Designing a nanobody against an SP-RING-type domain-containing protein

The target is an SP-RING-type domain-containing protein from Amblyomma americanum, possibly just one domain of it: MFLPTCASCGVQVSLDCPLAQRTINIPCRGVRCGHAQCFDVYSYLGCHEATLEPSWCCPVCREKVFVQDIRVDVFTLNILIRAGARFNAVELRADGSCEFPTSGDDRNVSGGKDSSAKAEAAP

The starting nanobody, numbered sequentially along its chain, is: QVQLVETGGGLVQPGGSLRLSCTASGFTGSIYFMTWYRQAPGKQRELVAVILTINNDSNYTDSVRGRFTISRDNTKNMVYLQMNSLKPEDTAVYYCNVNEDNSWGQGTQVTVSS

This is the structural model for those sequences.
């Protein structure tokens, strides 16, 4: 787990859509999703409407997310507005606060650490 | 070309209420996402509320949750914001938007002061 600059553990989530691999415009999750990571409403609908056999599965947790199950996430939307085009990730803390990572100040930065939780210096 | 007209702003005392309206015209596609934003002087525009037309799911930024209600008229391209229990920190120009379009209206000024 990658620790942020404070003592609390944080979770880094992407501001890029896992389907479109570009900045999320309208962040959403399904009603049954138990994860912080969002995907983009437009990309999700377009992907499943364009395929012959759409799965309607969340690209993160694989739970079914039909149109009636889509829920907009204003928490992530506010983060996206604050980030502008500057950041592709944010750190979420257990108390609900968020910070942009220092390595993410430049959207093109790819740090020597993995962007996933397994890159943490925990041991 | 999309045109957005916000109305319903005004001067109100703390604890008061206002109802904002937004009319979208010139839109040639389906509208499936409507939002209210606000911008106080010297601050960045911030999200207030959002509604999805595909399932009517709505959500709010924490500072207004429980006080503001977003709604829409399915038969018209109109979105509303009912603002109750207004506070001085709600003072801002309020803007609506549809489908994340780059077009913005002039907004409507809401001023909350005693």
């Amino acid at each position: 787990m990658f620790l942020p600059t404070c003592a609390s553990c944080g979770v880094q989530v992407s501001l890029d859509c896992p389907l479109a691999q570009r900045t999320i415009n309208i962040p959403c999750r399904g009603v049954r999703c138990g994860h912080a990571q969002c995907f983009d409403v437009y990309s999700y609908l377009g992907c499943h409407e364009a395929t012959l056999e759409p799965s309607w599965c969340c690209p993160v947790c694989r739970e079914k997310v039909f149109v009636q199950d889509i829920r907009v996430d204003v928490f992530t939307l506010n983060i996206l507005i604050r980030a502008g085009a500057r950041f592709n990730a944010v750190e979420l803390r257990a108390d609900g606060s968020c910070e942009f990572p220092t390595s993410g100040d430049d959207r093109n930065v790819s740090g020597g650490k993995d962007s996933s939780a397994k890159a943490e210096a925990a041991p | 070309q999309v045109q957005l007209v916000e109305t319903g702003g005004g001067l109100v005392q703390p604890g008061g209420s206002l109802r904002l309206s937004c009319t979208a015209s010139g839109f040639t596609g389906s509208i499936y996402f409507m939002t209210w934003y606000r911008q106080a002087p010297g601050k960045q525009r911030e999200l207030v509320a959002v509604i999805l037309t595909i399932n009517n799911d709505s959500n709010y930024t924490d500072s207004v949750r429980g006080r503001f209600t977003i709604s829409r008229d399915n038969t018209k391209n109109m979105v509303y914001l009912q603002m109750n229990s207004l506070k001085p920190e709600d003072t801002a120009v309020y803007y609506c938007n549809v489908n994340e379009d780059n077009s913005w209206g002039q907004g409507t000024q809401v001023t909350v002061s005693s």

All structures and outcomes here are computed predictions, and none has been tested experimentally.

The first candidate combines I54L in CDR2 with N99Y in CDR3 and is predicted to impair binding. In the parent, meaning the best design so far, Ile54 rests against the target's Leu45 and Val67, while Asn99 only grazes target Tyr42. The mutant cannot be placed reliably, so its contacts offer no explanation.

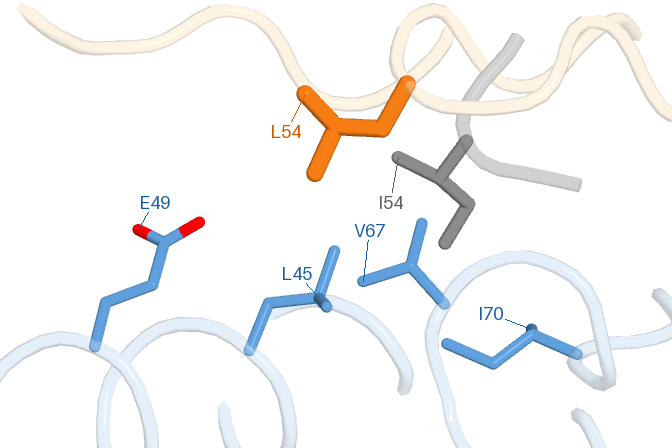
I54L near target Leu45, Val67 and Ile70, with the old side chain gray, the new one orange and target residues blue. In every panel, a dashed line is a polar contact in that particular model; the description keeps to bonds found in a majority of the models.

Pairing L52V with D57S in CDR2 gives a large predicted loss. Leu52 normally touches target Val72, while Asp57 hydrogen-bonds to that residue's backbone and forms a salt bridge with target Arg71. No dependable complex emerges, plausibly because valine has less reach and serine lacks the charge.

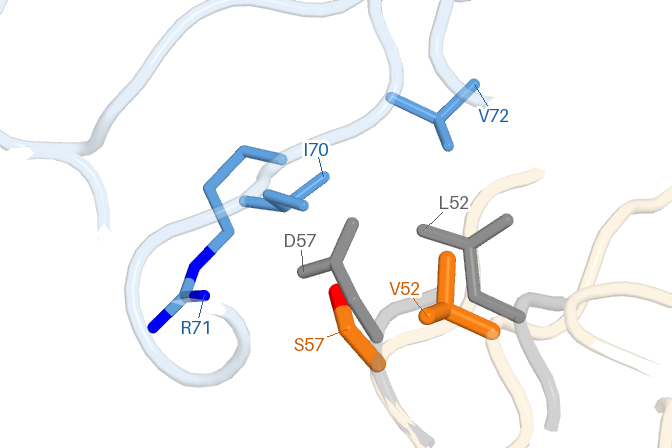
L52V and D57S beside target Ile70, Arg71 and Val72.

F33L in CDR1, together with I54L, is predicted to improve binding. Leu33 keeps phenylalanine's contact with target Ile26 and adds Val72, whereas Leu54 retains target Leu45 but loses Val67. Leucine at 33 may fit this hydrophobic surface better than a rigid ring, although neither mutation is isolated. This candidate becomes the parent.

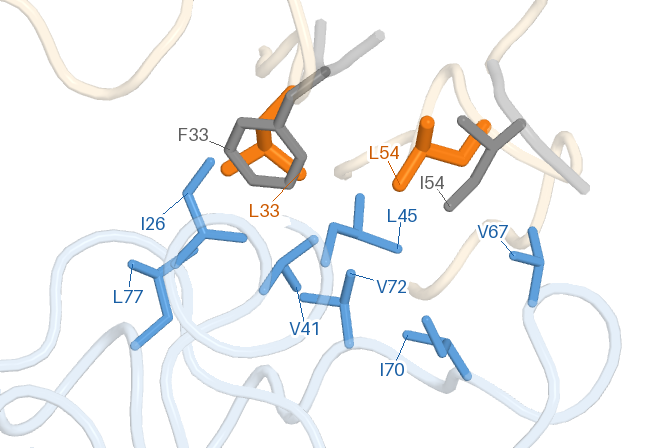
F33L and I54L with target Ile26, Leu45, Val67 and Val72.

L52G with D57L is predicted to destabilize the complex severely. In this parent, Leu52 nestles among target Val41, Ile70 and Val72. Glycine removes that side chain, and leucine at 57 cannot form the salt bridge to target Arg71. Either could explain why no convincing binding mode remains.

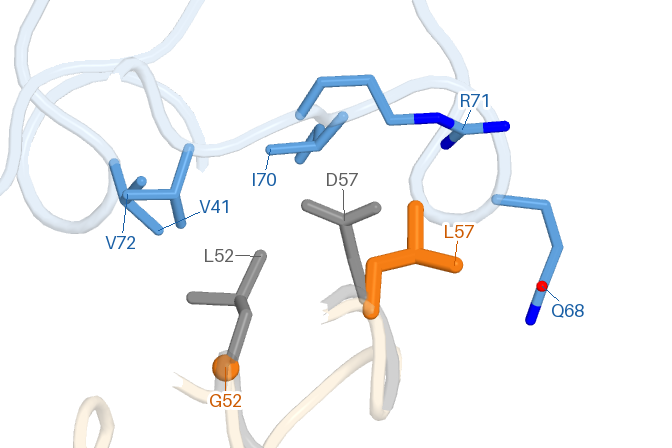
L52G and D57L laid onto the parent's pose, near target Val41, Ile70, Arg71 and Val72.

L33F plus L54F is expected to reduce affinity. Phe33 keeps target Ile26 and trades Val72 for Val41 and Tyr42. Phe54 leaves target Leu45 for Val67 and Ile70, and its backbone hydrogen-bonds to target Gln68. The rings find new partners, but apparently at least one fits less well than leucine.

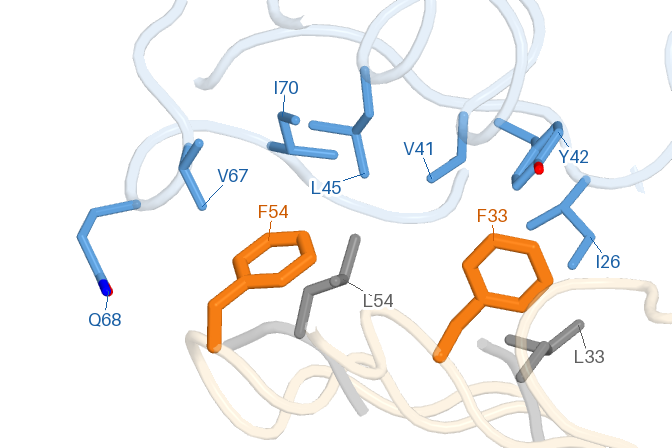
L33F and L54F among target Ile26, Tyr42, Leu45, Val67 and Gln68.

A large predicted loss follows from Y32M with L33R. The parent's Tyr32 lies against target Tyr42 and Leu45, and its Leu33 against target Ile26 and Val72. The mutant's placement is uncertain, but burying arginine's charge among nonpolar groups is a likely cost.

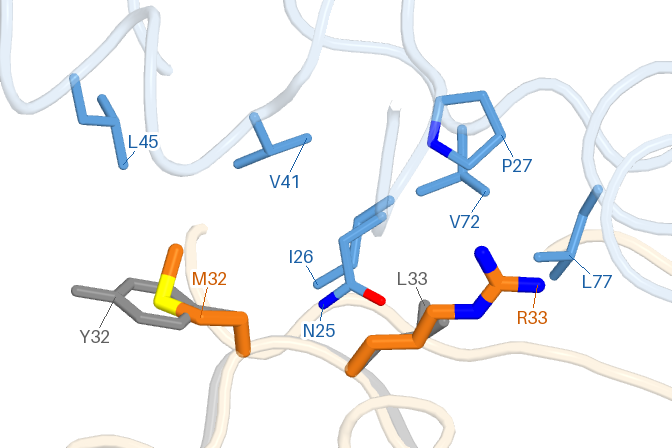
Y32M and L33R laid onto the parent's pose, near target Ile26, Leu45 and Val72.

At the same positions, Y32R with L33E is predicted to impair binding greatly, again without a reliable structure. Both charges have now fared poorly at 33, suggesting a need for a nonpolar residue, though position 32 changes each time too.

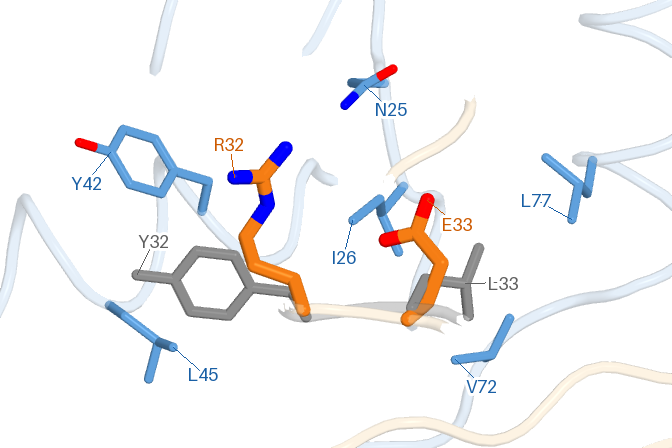
Y32R and L33E laid onto the parent's pose, near target Ile26, Tyr42 and Val72.

E100G in CDR3 is predicted to destabilize the complex. Glu100 leans on target Leu77, whereas glycine merely brushes target Asn25. Lost packing or a more flexible loop could be responsible.

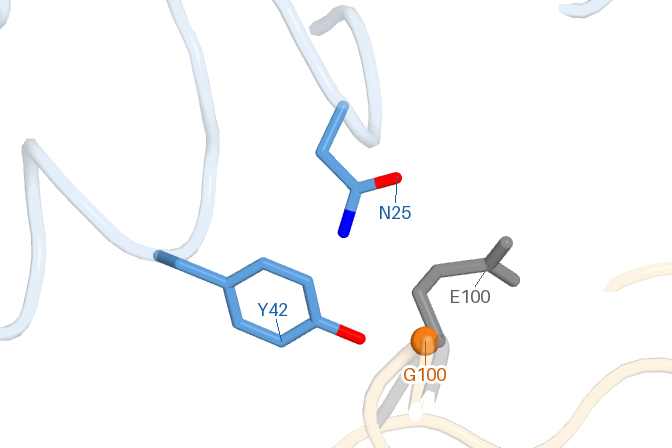
E100G near target Asn25 and Tyr42, with the parent laid onto the new pose.

L52V alone is expected to reduce affinity sharply. Leucine spans target Val41, Ile70 and Val72, while the valine variant has no well-defined position on the target. Hydrophobicity alone seems insufficient: valine is shorter and branches closer to the backbone, so it probably cannot fill the same space.

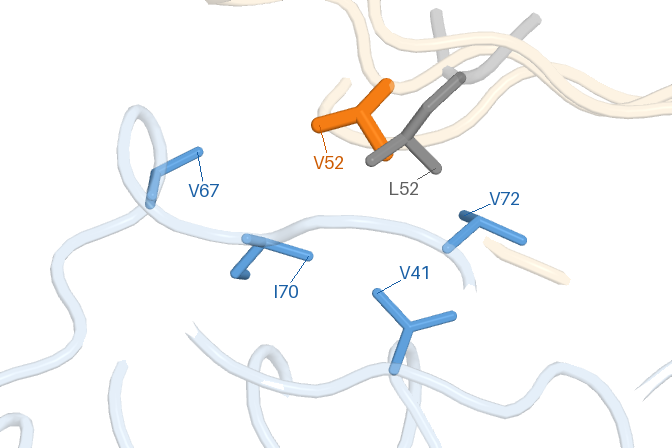
L52V facing target Val41, Ile70 and Val72.

N55T in CDR2 brings a large predicted loss. Asn55 hydrogen-bonds to the backbone of target Val67 and Ile70 and touches Gln68. The mutant yields no trustworthy complex, perhaps because threonine's short hydroxyl side chain cannot reproduce the amide's bridging geometry.

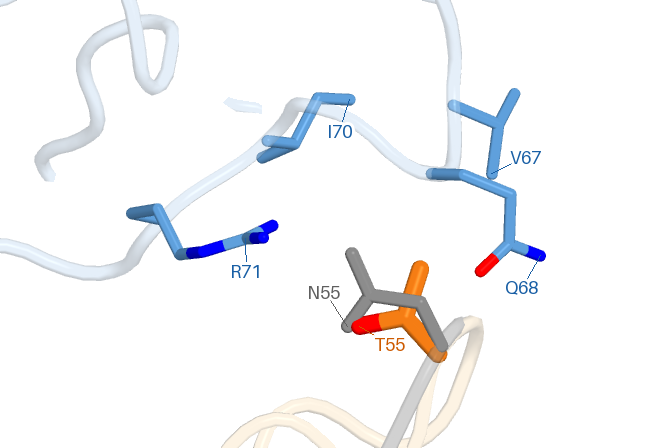
N55T laid onto the parent's pose, beside target Val67, Gln68 and Ile70.

V50I, also in CDR2, is predicted to impair binding. Val50 contacts target Val72 and Val74, but isoleucine keeps only Val72. Losing a partner on adding a carbon suggests that the site is already snug.

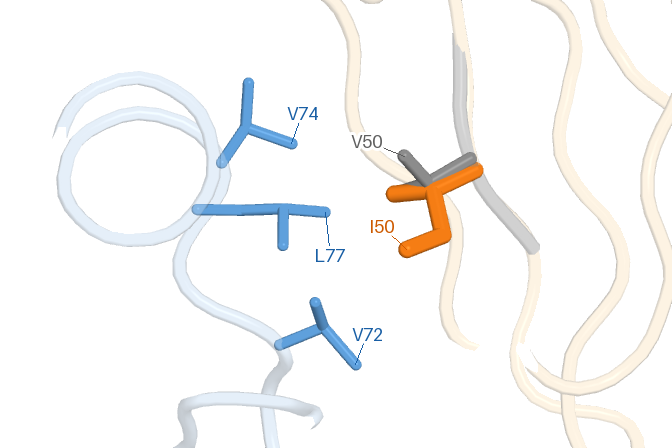
V50I with target Val72, Val74 and Leu77.

N55K is predicted to destabilize the complex greatly, and no credible binding mode is found. Lysine can donate hydrogen bonds, but it is long and charged. Like threonine, it probably cannot match asparagine's fit to the target backbone at Val67 and Ile70.

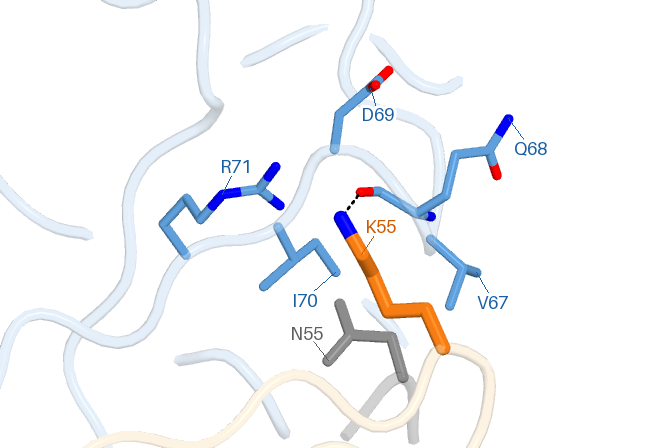
N55K near target Val67, Gln68, Asp69 and Ile70.

D101S in CDR3 gives a predicted gain. Neither aspartate nor serine makes a lasting contact with the target, and elsewhere the binder's Asp57 loses its hydrogen bond to the backbone of target Val72. The contacts therefore do not explain the result. Ser101 is carried forward in the new parent.

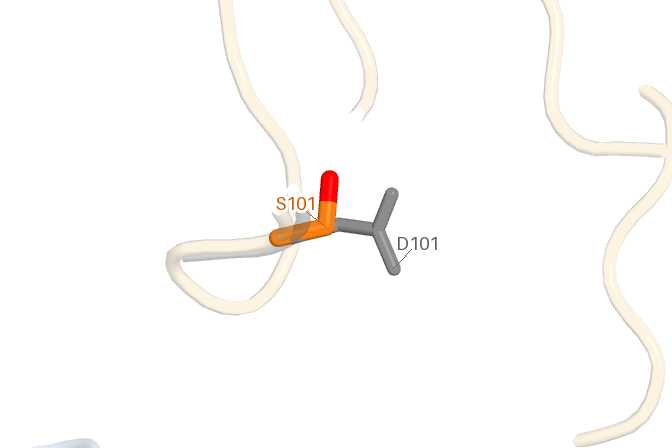
D101S with the parent laid onto the new pose and no target residue close enough to draw.

Y32K with N99P is expected to reduce affinity substantially. Lys32 keeps target Tyr42 but loses Leu45. Asn99 makes a backbone hydrogen bond to target Asn25, whereas Pro99 instead touches target Ile26. Elsewhere, binder Glu100 shifts from target Leu77 to Tyr42, binder Leu47 loses target Asn78, and binder Asp57 regains its hydrogen bond. Proline, rigid and lacking a backbone NH, may distort CDR3, though its effect is not isolated.

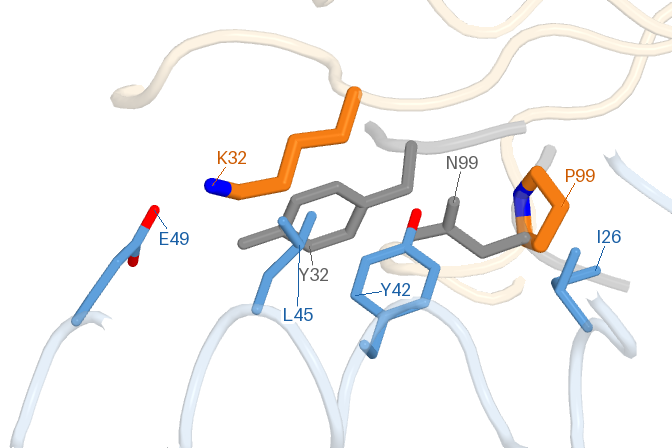
Y32K and N99P near target Ile26, Tyr42 and Leu45.

Y32D with N99Y is expected to enhance affinity. Asp32 likewise keeps only target Tyr42. Tyr99 hydrogen-bonds to the backbone of target Asn25 and lies against that residue, Ile26, Leu77 and Ile81. The binder's Asp57 and Asn59 regain hydrogen bonds to the backbone of target Val72, while its Leu47, Leu52 and Glu100 lose target Val74, Ile70 and Leu77, respectively.

Tyrosine seems suited to a hydrophobic patch with a polar edge, but the gain belongs to the pair. N99Y was also part of the first candidate's predicted loss, so any benefit may depend on context, such as leucine replacing phenylalanine at binder position 33. Both mutations join the parent.

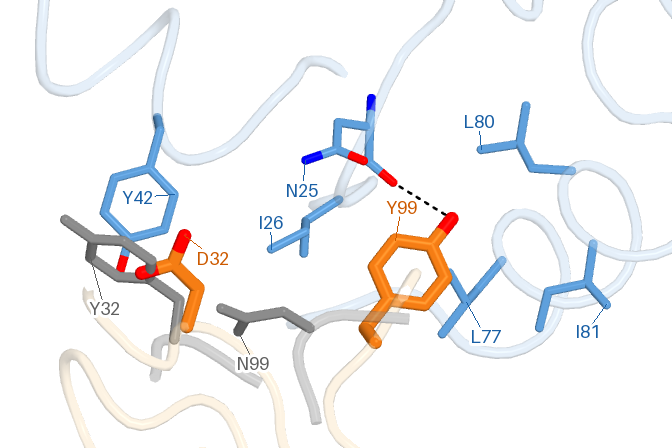
Y32D and N99Y near target Asn25, Ile26, Tyr42, Leu77 and Ile81, with the previous parent laid onto the new pose.

D32R leaves predicted binding essentially unchanged. Arginine touches target Tyr42 as aspartate does, and binder Glu100 gains a hydrogen bond to target Asn25. Tolerance of this reversal suggests that the sign of the charge matters little here. The parent keeps Asp32.

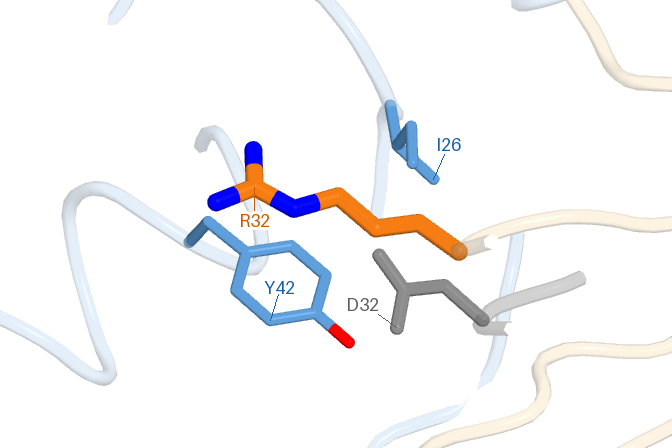
D32R beside target Ile26 and Tyr42.

L52I with L54I produces a large predicted loss. The parent's Leu52 meets target Val41 and Val72, and its Leu54 meets target Leu45 and Val67, but the mutant cannot be positioned with confidence. The starting design accommodates Ile54, so suspicion falls on position 52, where isoleucine shares valine's branching near the backbone.

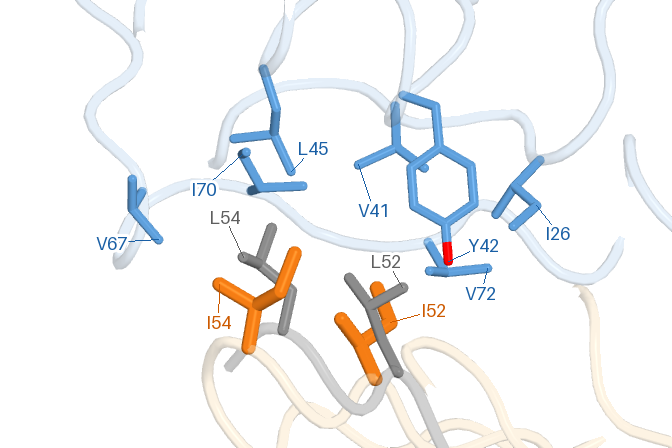
L52I and L54I among target Val41, Leu45, Val67 and Val72.

The best design overall carries Y32D, F33L, I54L, N99Y and D101S, with a confidently modelled interface and a large predicted gain over the start: QVQLVETGGGLVQPGGSLRLSCTASGFTGSIDLMTWYRQAPGKQRELVAVILTLNNDSNYTDSVRGRFTISRDNTKNMVYLQMNSLKPEDTAVYYCNVYESNSWGQGTQVTVSS

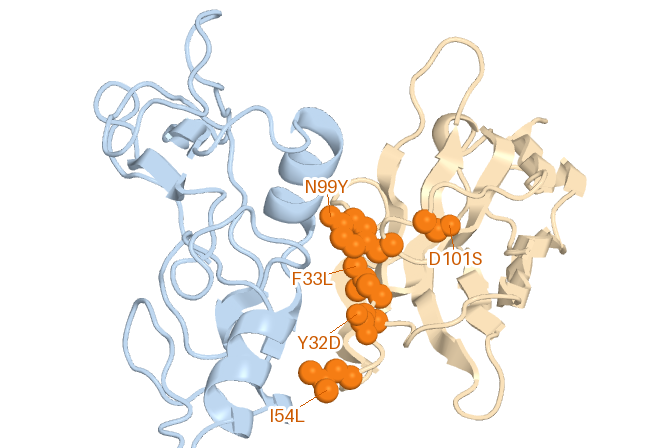
The final complex, with the target pale blue, the binder pale orange and the mutated side chains as orange spheres.

The predictions favor a binder whose CDR2 grips the target strand from Ile70 to Val72. Its nonpolar side chains seem to need the proper shape, with valine at 50 and especially leucine at 52, while Leu54 covers target Leu45 and Val67. Around them, binder Asn55, Asp57 and Asn59 hydrogen-bond to the target backbone, and Asp57 also pairs with target Arg71.

Beyond CDR2, the favored combination places Leu33 against target Ile26 and Val72, framework Leu47 against target Leu77 and Asn78, and Tyr99 between target Asn25, Ile26, Leu77 and Ile81. Binder position 32 accepts either charge, and serine is preferred to aspartate at 101 for unclear reasons. The predictions disfavor valine at 52, isoleucine at 50, threonine or lysine at 55, and glycine at 100. Paired mutations also argue, less directly, against a charge at 33, glycine or isoleucine at 52, proline at 99, and removing the acid at 57.